# Reading the Surface of Acylphosphatase: An Antibody Interface, Swap by Swap

An exposed phenylalanine sits in a loop of this target, acylphosphatase from Pentapetalae, with arginines close by and a helix bearing acidic residues alongside. A binder here has to cover an aromatic ring and also answer charges of both signs. Acylphosphatases are small enzymes that hydrolyze acyl phosphates.

The binder is an antibody Fv, with a heavy chain (HC) and a light chain (LC). Every structure described here is a model, and every effect was computed from interface scores; nothing was measured at the bench.

Target sequence: MSDLNSTSNLKTVRAVIKGRVQGVFYRDWTVENAKELGLKGWVRNRRDGSVEALFSGSLEKVQEMEQRCRRGPPSAIVTGLDVVPCDDDPGSGFERKQTA

Starting antibody, HC then LC: VH: QVHLQQSGAELMKPGASVKISCKATGYDFDEEFTEWVKQRPGHGLEWLGEINPANGITHYNEKFKGKATFTTDTSSNTAYMQLSSLTSEDSAVYYCSREFGYGGMDYWGQGTSVTVSS VL: DIVMTQATPSIPVTPGESVSISCRSNKSLLSSNGSSHLYWFLQRPGQSPRLLIFRASKRASGVPDRFSGSGSGTAFTLRISRVEAADVGIYFCLQALISPFTFGAGTKLELK

The two are predicted to dock like this:
């Protein structure tokens, strides 16, 4: 059962993925995995070299996406993953966004 | 239209250094890695590495680390590659291309010929 | 480094013929989402390489549907139906899964 303090049992989180995560197809990998899990949100590169994402969906699917992000695509080396709750509008799909 | 314009051919002596430019138009230069590729007759195509113009992060093919150095000038949307300590093995055509994303390397520069002779 | 092998260096063809070009890797190019990071390029005489196929089977923009890619994992095929004179040149495969990204040696398609 989803968390009862969540509206419609949806969970939205913002994730920051650190490591060698740019130039390894992390963004496209994230889009494909998030769509597979039925998540809404976005992913982008950060100028500091990290990847940032918003994931919104069921608690189970958000947690699965977080676990996938710890591994990343084959060429990625993930050294950190920071996840915080977020109220941002996830939009209607899952997309890449401009570097921030 | 996406376009990558490279600098002209170079005739160089052994031991010299050369800097090749690659000017990007028609896309957001900061959003895509710029790739560098070497082509010699009989050796095919070799990936040299890439640079992210937004932050300067580079990834080099270890074979070419120390030989090639990548930089960018985001104010002019131009990527550069410097080749140092030139030898006859550096004689090749060098290409720039935009990012190997899932739609990967869809636009290439016209190539820059470097000839190293004594 | 992942070794990409194109076993056939040259294939003579007659216009209108169909042809298949093979590419093999010594390690799987399959990512966790089922996509293979294999790319096909054509380099016509005197020109830069042109992307034809990305992720093994997807045609790049502006590439006619007579070009098709197939295969997964370690074995891949580019098929060209109804070959035209403009299709002559060297076809390269590229893996872009694991750095350093590596090309096959090329397969030259030439008219008989």

Residues are numbered sequentially along each chain, not by an antibody scheme. The phenylalanine is the target's F25. In the starting model, HC Y102, LC H37, LC A96 and LC F101 packed against it. HC E99 formed a salt bridge with the target's R27, and LC R55 formed one with the target's E32. At the other edge, HC E31 contacted the target's Q98 and T99, while HC N52 and HC N55 hydrogen-bonded to its Q22. This antibody was the first reference.

## The heavy-chain loops over Q22 and R47

The first design carried two swaps, HC N52V and HC Y102W, and scored far below the reference, which stayed in place. N52, in CDR-H2, had hydrogen-bonded to the target's Q22. Y102, in CDR-H3, had packed on F25, D28 and E32. Neither new side chain could be placed reliably in the model. Valine cannot form the side-chain hydrogen bond that asparagine made, which may be part of the loss, but the two swaps were not separated.

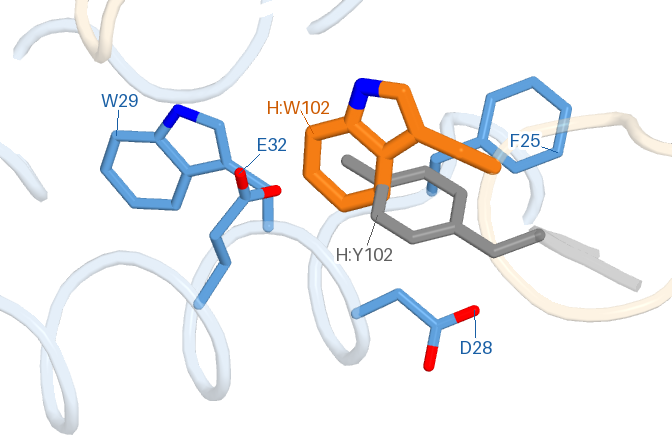
HC Y102W, with the old side chain in gray, the new one in orange and the target's F25, D28, W29 and E32 in blue. Each close-up shows one of several predicted models, with close polar atoms joined by dashes; some don't hold up in repeat predictions, and the text doesn't count them.

The next design made one swap in CDR-H1, HC E32D, and was predicted to leave the complex about as stable as before. The reference was kept. E32 had only grazed the target's R96, and the shorter D32 made no lasting contact. HC H59 also lost its packing on the target's G23. With so little contact at position 32 to begin with, a near-neutral result is unsurprising.

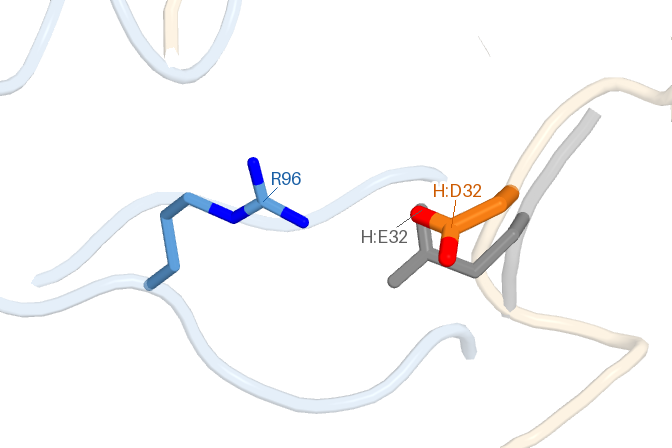
HC E32D beside the target's R96.

HC N55I, a single swap in CDR-H2, was expected to hurt binding badly, so the reference again stood. N55 had hydrogen-bonded to the target's Q22 and packed on its R47. I55 had no dependable placement. The likely reason is polarity: isoleucine's hydrocarbon side chain cannot replace the amide's hydrogen bond.

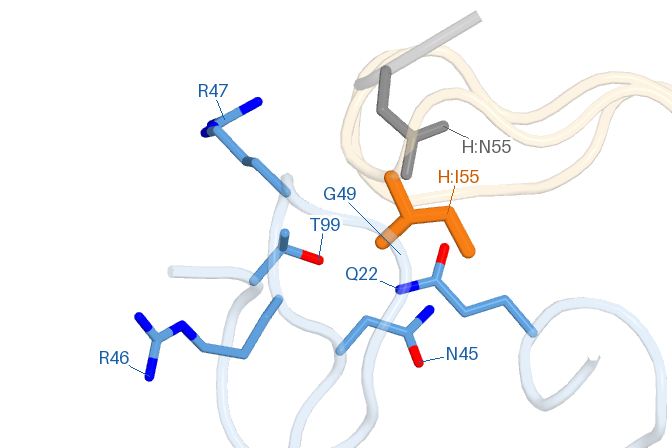
HC N55I, laid onto the earlier design's pose, with the target's Q22, N45, R46, R47, G49 and T99.

## F25 and its charged neighbors

HC E99Q in CDR-H3 and LC H37W in CDR-L1 came together, and the design was far superior to the reference by the score. It became the new reference. E99 had paired with the target's R27; Q99 gave up that salt bridge and packed on F25 instead. W37 stayed on F25, as H37 had, but with a larger aromatic surface. Elsewhere, the backbone of HC E31 hydrogen-bonded to R27, HC E32 formed a salt bridge with R96, and HC Y102 hydrogen-bonded to the target's E32. Better cover for the F25 ring is a plausible reason, though the pair leaves each swap's share unknown.

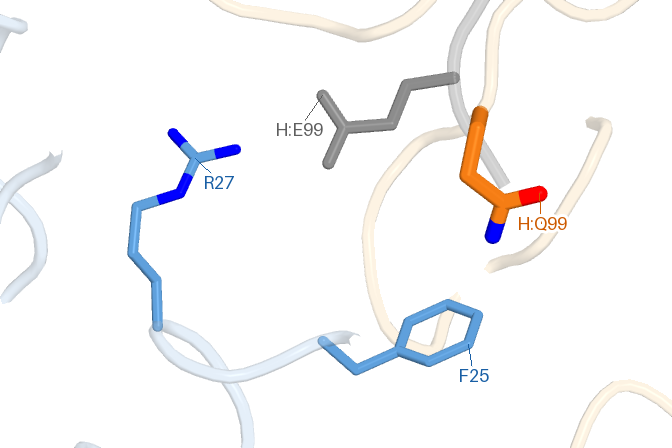
HC E99Q with the target's F25 and R27.

On this new reference, HC G101Y and LC S32R were predicted to destabilize the complex strongly, and neither was carried forward. G101, in CDR-H3, had lightly touched F25 and D28; Y101 packed on D28 and R96. S32, in CDR-L1, had brushed the target's W29; R32 packed on R68, placing two positive charges close together. HC Y102 lost its packing on F25 and its backbone hydrogen bond to D28, and HC E31 lost its backbone bond to R27. A new hydrogen bond from LC S99 to R20 did not make up for this. Repulsion at R68 may have contributed, but the design cannot tell the two swaps apart.

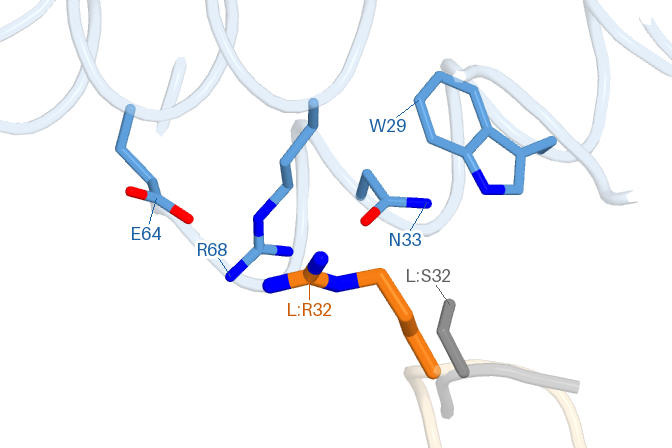
LC S32R with the target's W29, N33, E64 and R68.

A design with four swaps, HC E31Q, HC F33V, HC N52D and LC S99A, scored far below the reference, which was retained. E31 had been busy: it formed a salt bridge with R27, hydrogen-bonded to T99 and packed on Q98 and T99. F33 had packed on Q22 and G23, N52 had hydrogen-bonded to Q22, and S99 had lightly touched R20 and S75. None of the four replacements settled into a trustworthy position. Q31 lacks the charge needed for the salt bridge with R27, one possible cause among several.

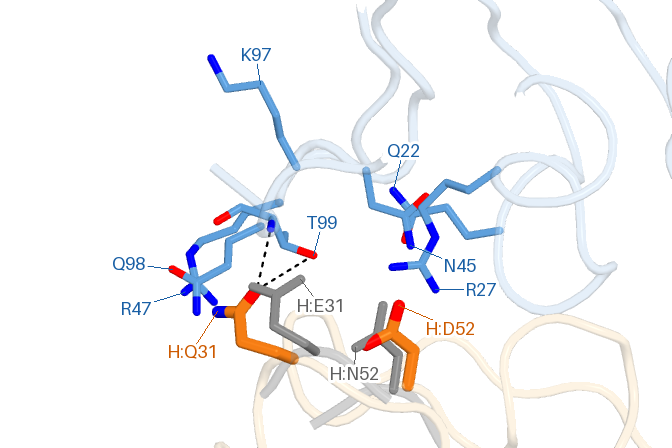
HC E31Q and HC N52D with the target's Q22, R27, N45, R47, K97, Q98 and T99.

HC H59Y in CDR-H2 and LC R55Y in CDR-L2 made up the following design, which was expected to hurt binding severely. The reference did not change. Y59 kept the packing on R20 that H59 had made but lost G23. Y55 only skimmed the target's E32, where R55 had formed a salt bridge. HC Y102 also lost its contacts with F25, D28 and E32. Losing the opposite charge facing E32 is a reasonable suspect, though not an isolated one.

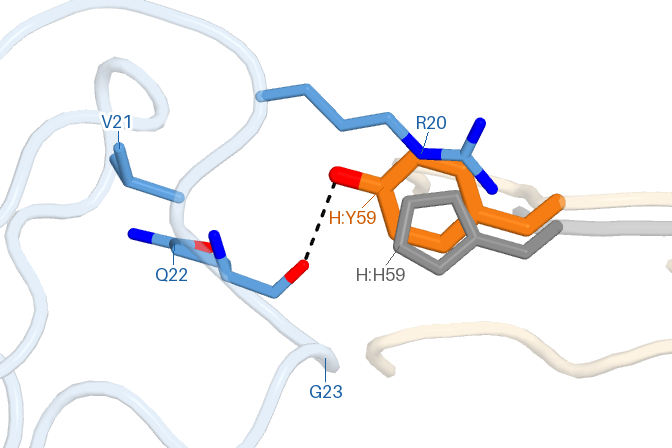
HC H59Y with the target's R20, V21, Q22 and G23.

## The acidic heavy-chain edge

HC E31Y, tested alone, was inferior by the score, clearly though not drastically, and the reference held. Y31 kept the backbone hydrogen bond to R27, added one to R96 and packed on R96, K97 and Q98. It gave up E31's salt bridge with R27 and its contacts with T99. HC D30 gained a salt bridge with R47, and HC E32 gained one with R27. The neighbors' new charge pairs apparently did not repay the loss of the acid at 31.

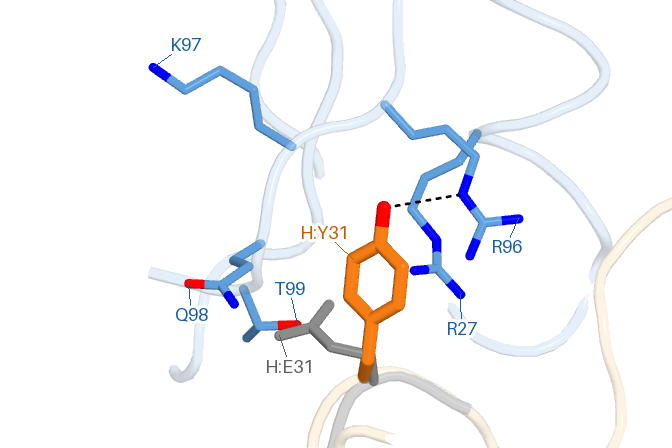
HC E31Y with the target's R27, R96, K97, Q98 and T99.

HC I57H, another single swap, was predicted to destabilize the complex strongly and was dropped. I57, in CDR-H2, had only lightly touched Q22 and G49; H57 lightly touched R47, D48 and G49. Such faint contacts do not explain so large a fall.

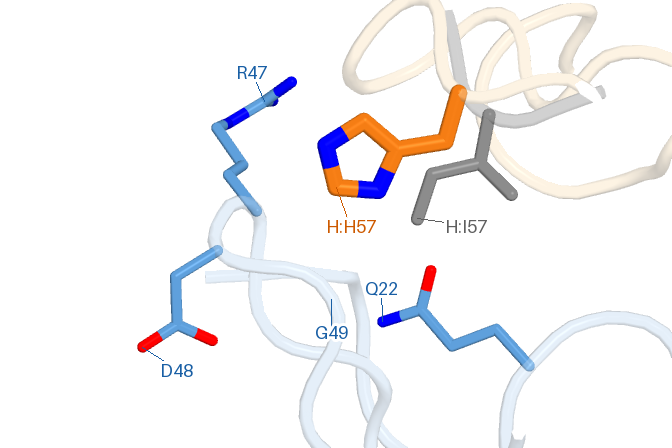
HC I57H with the target's Q22, R47, D48 and G49.

## The tip of CDR-H3 and its surroundings

HC F100Y and HC Y102R arrived together and left the design far below the reference by the score; the reference stayed. F100 had grazed D28, and Y100 made no stable contact. R102 kept the backbone hydrogen bond to D28 and packed there, but lost Y102's packing on F25 and its contacts with E32. Trading an aromatic ring for a charged chain probably weakened the cover over F25, though F100Y may also have mattered.

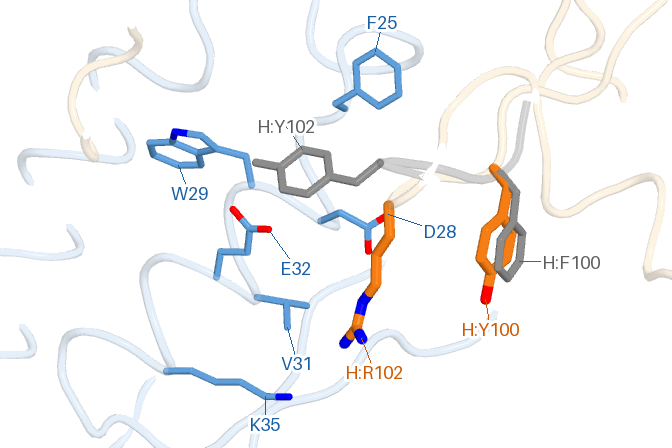
HC Y102R and HC F100Y with the target's F25, D28, W29, V31, E32 and K35.

The next design combined HC N52S, HC F100K, HC G101N and LC I98S. It was expected to hurt binding badly, and nothing was carried forward. N52 had supplied the hydrogen bond to Q22, while F100, G101 and I98 had made only light contacts, the last with P74 and S75. The model gave no reliable position for any of the new side chains, so the contacts do not show which swap did the damage.

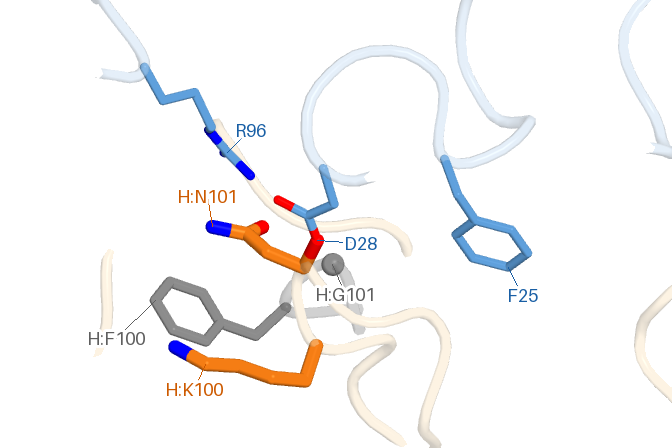
HC G101N and HC F100K with the target's F25, D28 and R96.

HC N52A, paired with LC S32P, was predicted to destabilize the complex strongly, and the reference survived. N52 had hydrogen-bonded to Q22; alanine has no side-chain group that could do so. S32 had merely brushed W29. Neither replacement was placed with confidence. The missing hydrogen bond is the simplest explanation, but the proline could have contributed.

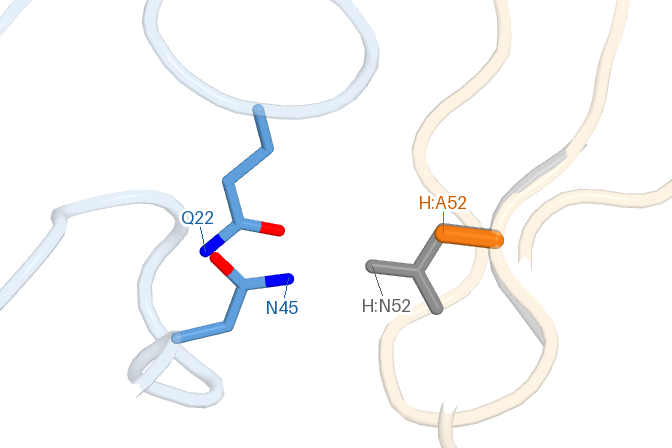
HC N52A with the target's Q22 and N45.

## The light chain at P74

LC L97Y, a lone swap in CDR-L3, scored above the reference by a clear margin and became the new reference. L97 had packed on P74, with a backbone hydrogen bond to S75. Y97 lost that bond but still packed on P74, where LC S31 and LC W37 now joined it. HC E32 also gained a salt bridge with R27. An aromatic ring often packs well against proline, which may be why tyrosine suited this spot.

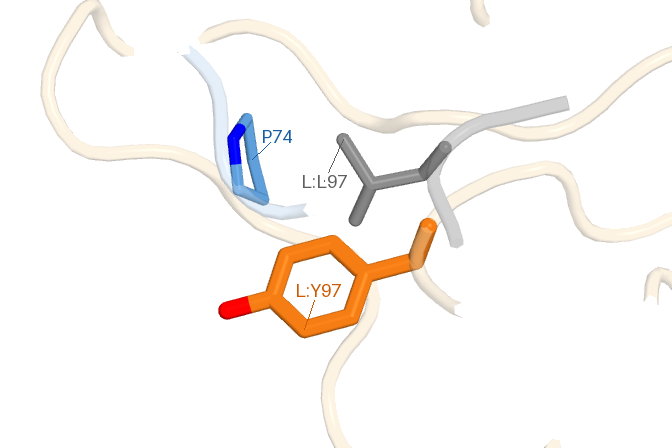
LC L97Y with the target's P74.

HC G101Y was then tried by itself on the updated reference, and it was far inferior by the score. The reference remained. Y101 packed on D28 and R96, where G101 had made only light contacts. New bonds appeared too, including one from HC Q99 to the backbone of G23 and a salt bridge between LC R55 and D28. Against them, HC E32 lost its salt bridge with R27, and HC Y102 lost F25 and its backbone bond to D28. The bulk of tyrosine in glycine's place probably disturbed its neighbors.

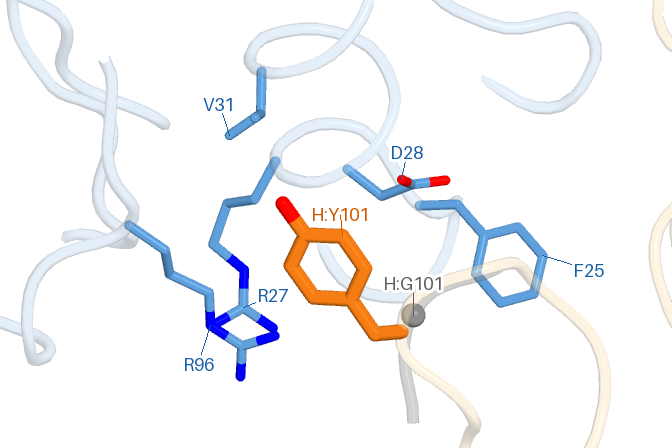
HC G101Y with the target's F25, R27, D28, V31 and R96.

HC E50Y and LC Y97L, the second restoring the original leucine, scored far below the reference, which was kept. E50, in CDR-H2, had lightly touched G23; Y50 packed on it and hydrogen-bonded to the backbone of Q22 and G23. L97 stayed on P74 and regained backbone bonding with S75. However, HC E31 and HC E32 lost contacts with R27, and LC S99 lost its hydrogen bond to R20. The fall looked larger than the leucine alone would suggest, so E50Y may have been costly as well.

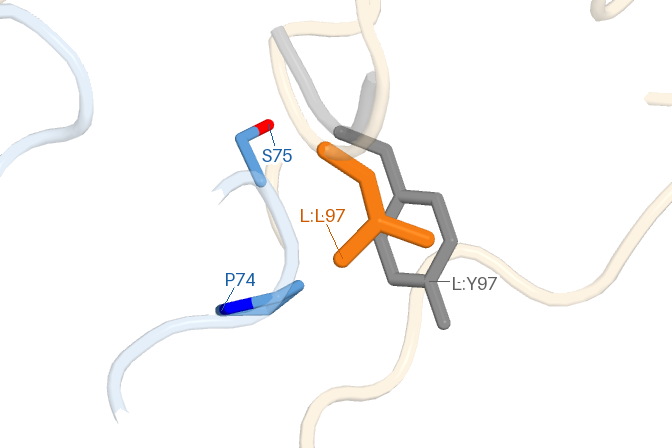
LC Y97L with the target's P74 and S75.

## Position 102 between F25 and the helix

HC A54K, HC Y102W, LC S31T and LC S99G formed the next design, which was expected to hurt binding badly. The reference was unchanged. K54 packed on R47 and T99, setting one positive charge beside another. W102 held on to D28, W29 and E32 but lost F25. T31 lost S31's packing on P74, and G99 lost S99's side-chain bond to R20. HC E31 also lost its salt bridge with R27. Charge repulsion at R47 is one likely contributor among these changes.

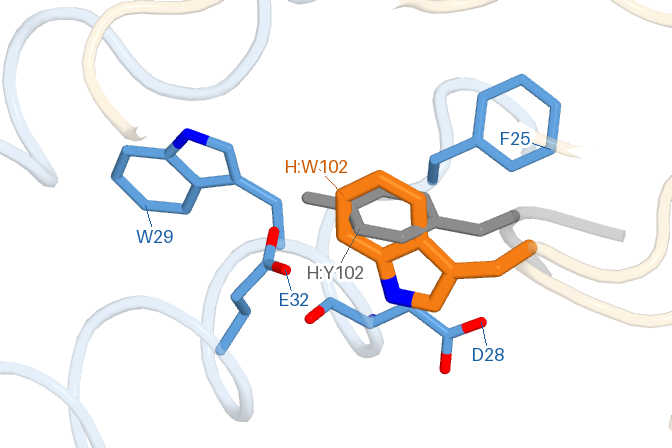
HC Y102W with the target's F25, D28, W29 and E32.

HC I57L, HC Y102L, LC S32P and LC I98Q came together in a design that was predicted to stabilize the complex clearly, and it replaced the reference. L102 lost Y102's packing on F25 and its hydrogen bonds to D28 and E32, but still packed on D28, W29 and E32. L57 and Q98 made only light contacts, and P32 made none that lasted. Meanwhile HC Q99 hydrogen-bonded to the backbone of G23, HC E50 packed on G23 and HC A54 packed on T99, although LC N33 lost its bond to E32. The smaller leucine may have let neighboring residues settle closer, but the four swaps share the credit.

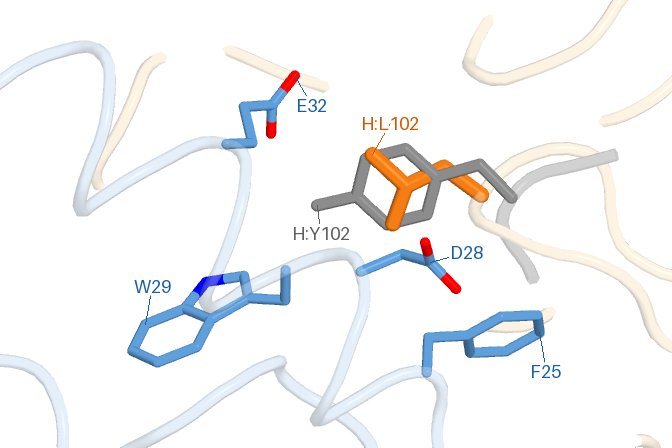
HC Y102L with the target's F25, D28, W29 and E32.

That last design was the best overall, and it scored far above the starting antibody.

Final antibody, HC then LC: VH: QVHLQQSGAELMKPGASVKISCKATGYDFDEEFTEWVKQRPGHGLEWLGEINPANGLTHYNEKFKGKATFTTDTSSNTAYMQLSSLTSEDSAVYYCSRQFGLGGMDYWGQGTSVTVSS VL: DIVMTQATPSIPVTPGESVSISCRSNKSLLSPNGSSWLYWFLQRPGQSPRLLIFRASKRASGVPDRFSGSGSGTAFTLRISRVEAADVGIYFCLQAYQSPFTFGAGTKLELK

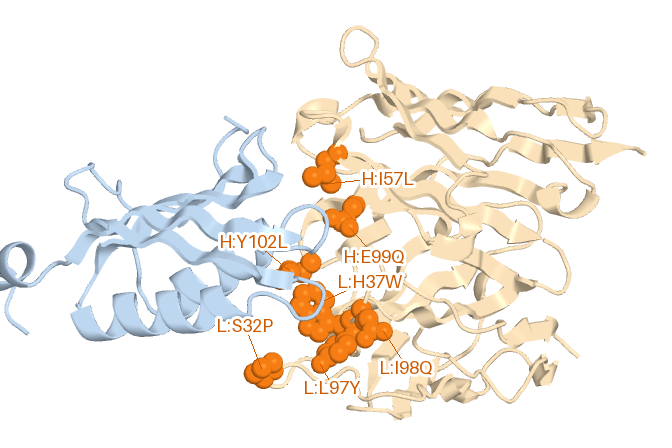
The whole final complex, with the target in pale blue, the binder in pale orange and the side chains that differ from the start shown as orange spheres.

## What this target wants from a binder

The predictions favor a binder that covers F25 and P74 with broad, largely uncharged side chains while meeting the surrounding charges with opposite ones. In the final model, LC W37 reached F25, P73 and P74, and HC Q99 packed on F25 and G23. These two residues entered together, so they are best treated as a pair. LC Y97 has firmer support, because leucine to tyrosine helped on its own.

Acids belong near R27 and R96. Keeping glutamate at HC 31 is favored: tyrosine alone was worse, and glutamine failed in company. At HC 32, aspartate was about as good as glutamate in the starting antibody, but glutamate later paired with both arginines. Facing the target's E32, LC R55 offers the matching positive charge, though its replacement was never tested alone.

Over Q22 and R47, polar amides look valuable. HC N55 should not become isoleucine. HC N52 is a strong candidate to keep, since valine, aspartate, serine and alanine all appeared in much poorer designs, but always alongside other swaps.

HC G101 should stay small, because tyrosine alone was heavily penalized. HC I57 should not become histidine, while leucine was acceptable in a successful combination. At HC 102, leucine worked in that same combination, so an aromatic ring is not essential there; tryptophan and arginine appeared only in poor designs, never alone. Finally, added positive charge near R47 or R68 is best avoided, with the caution that both examples came with other swaps. A new contact is not enough by itself: several designs gained some and still scored far worse.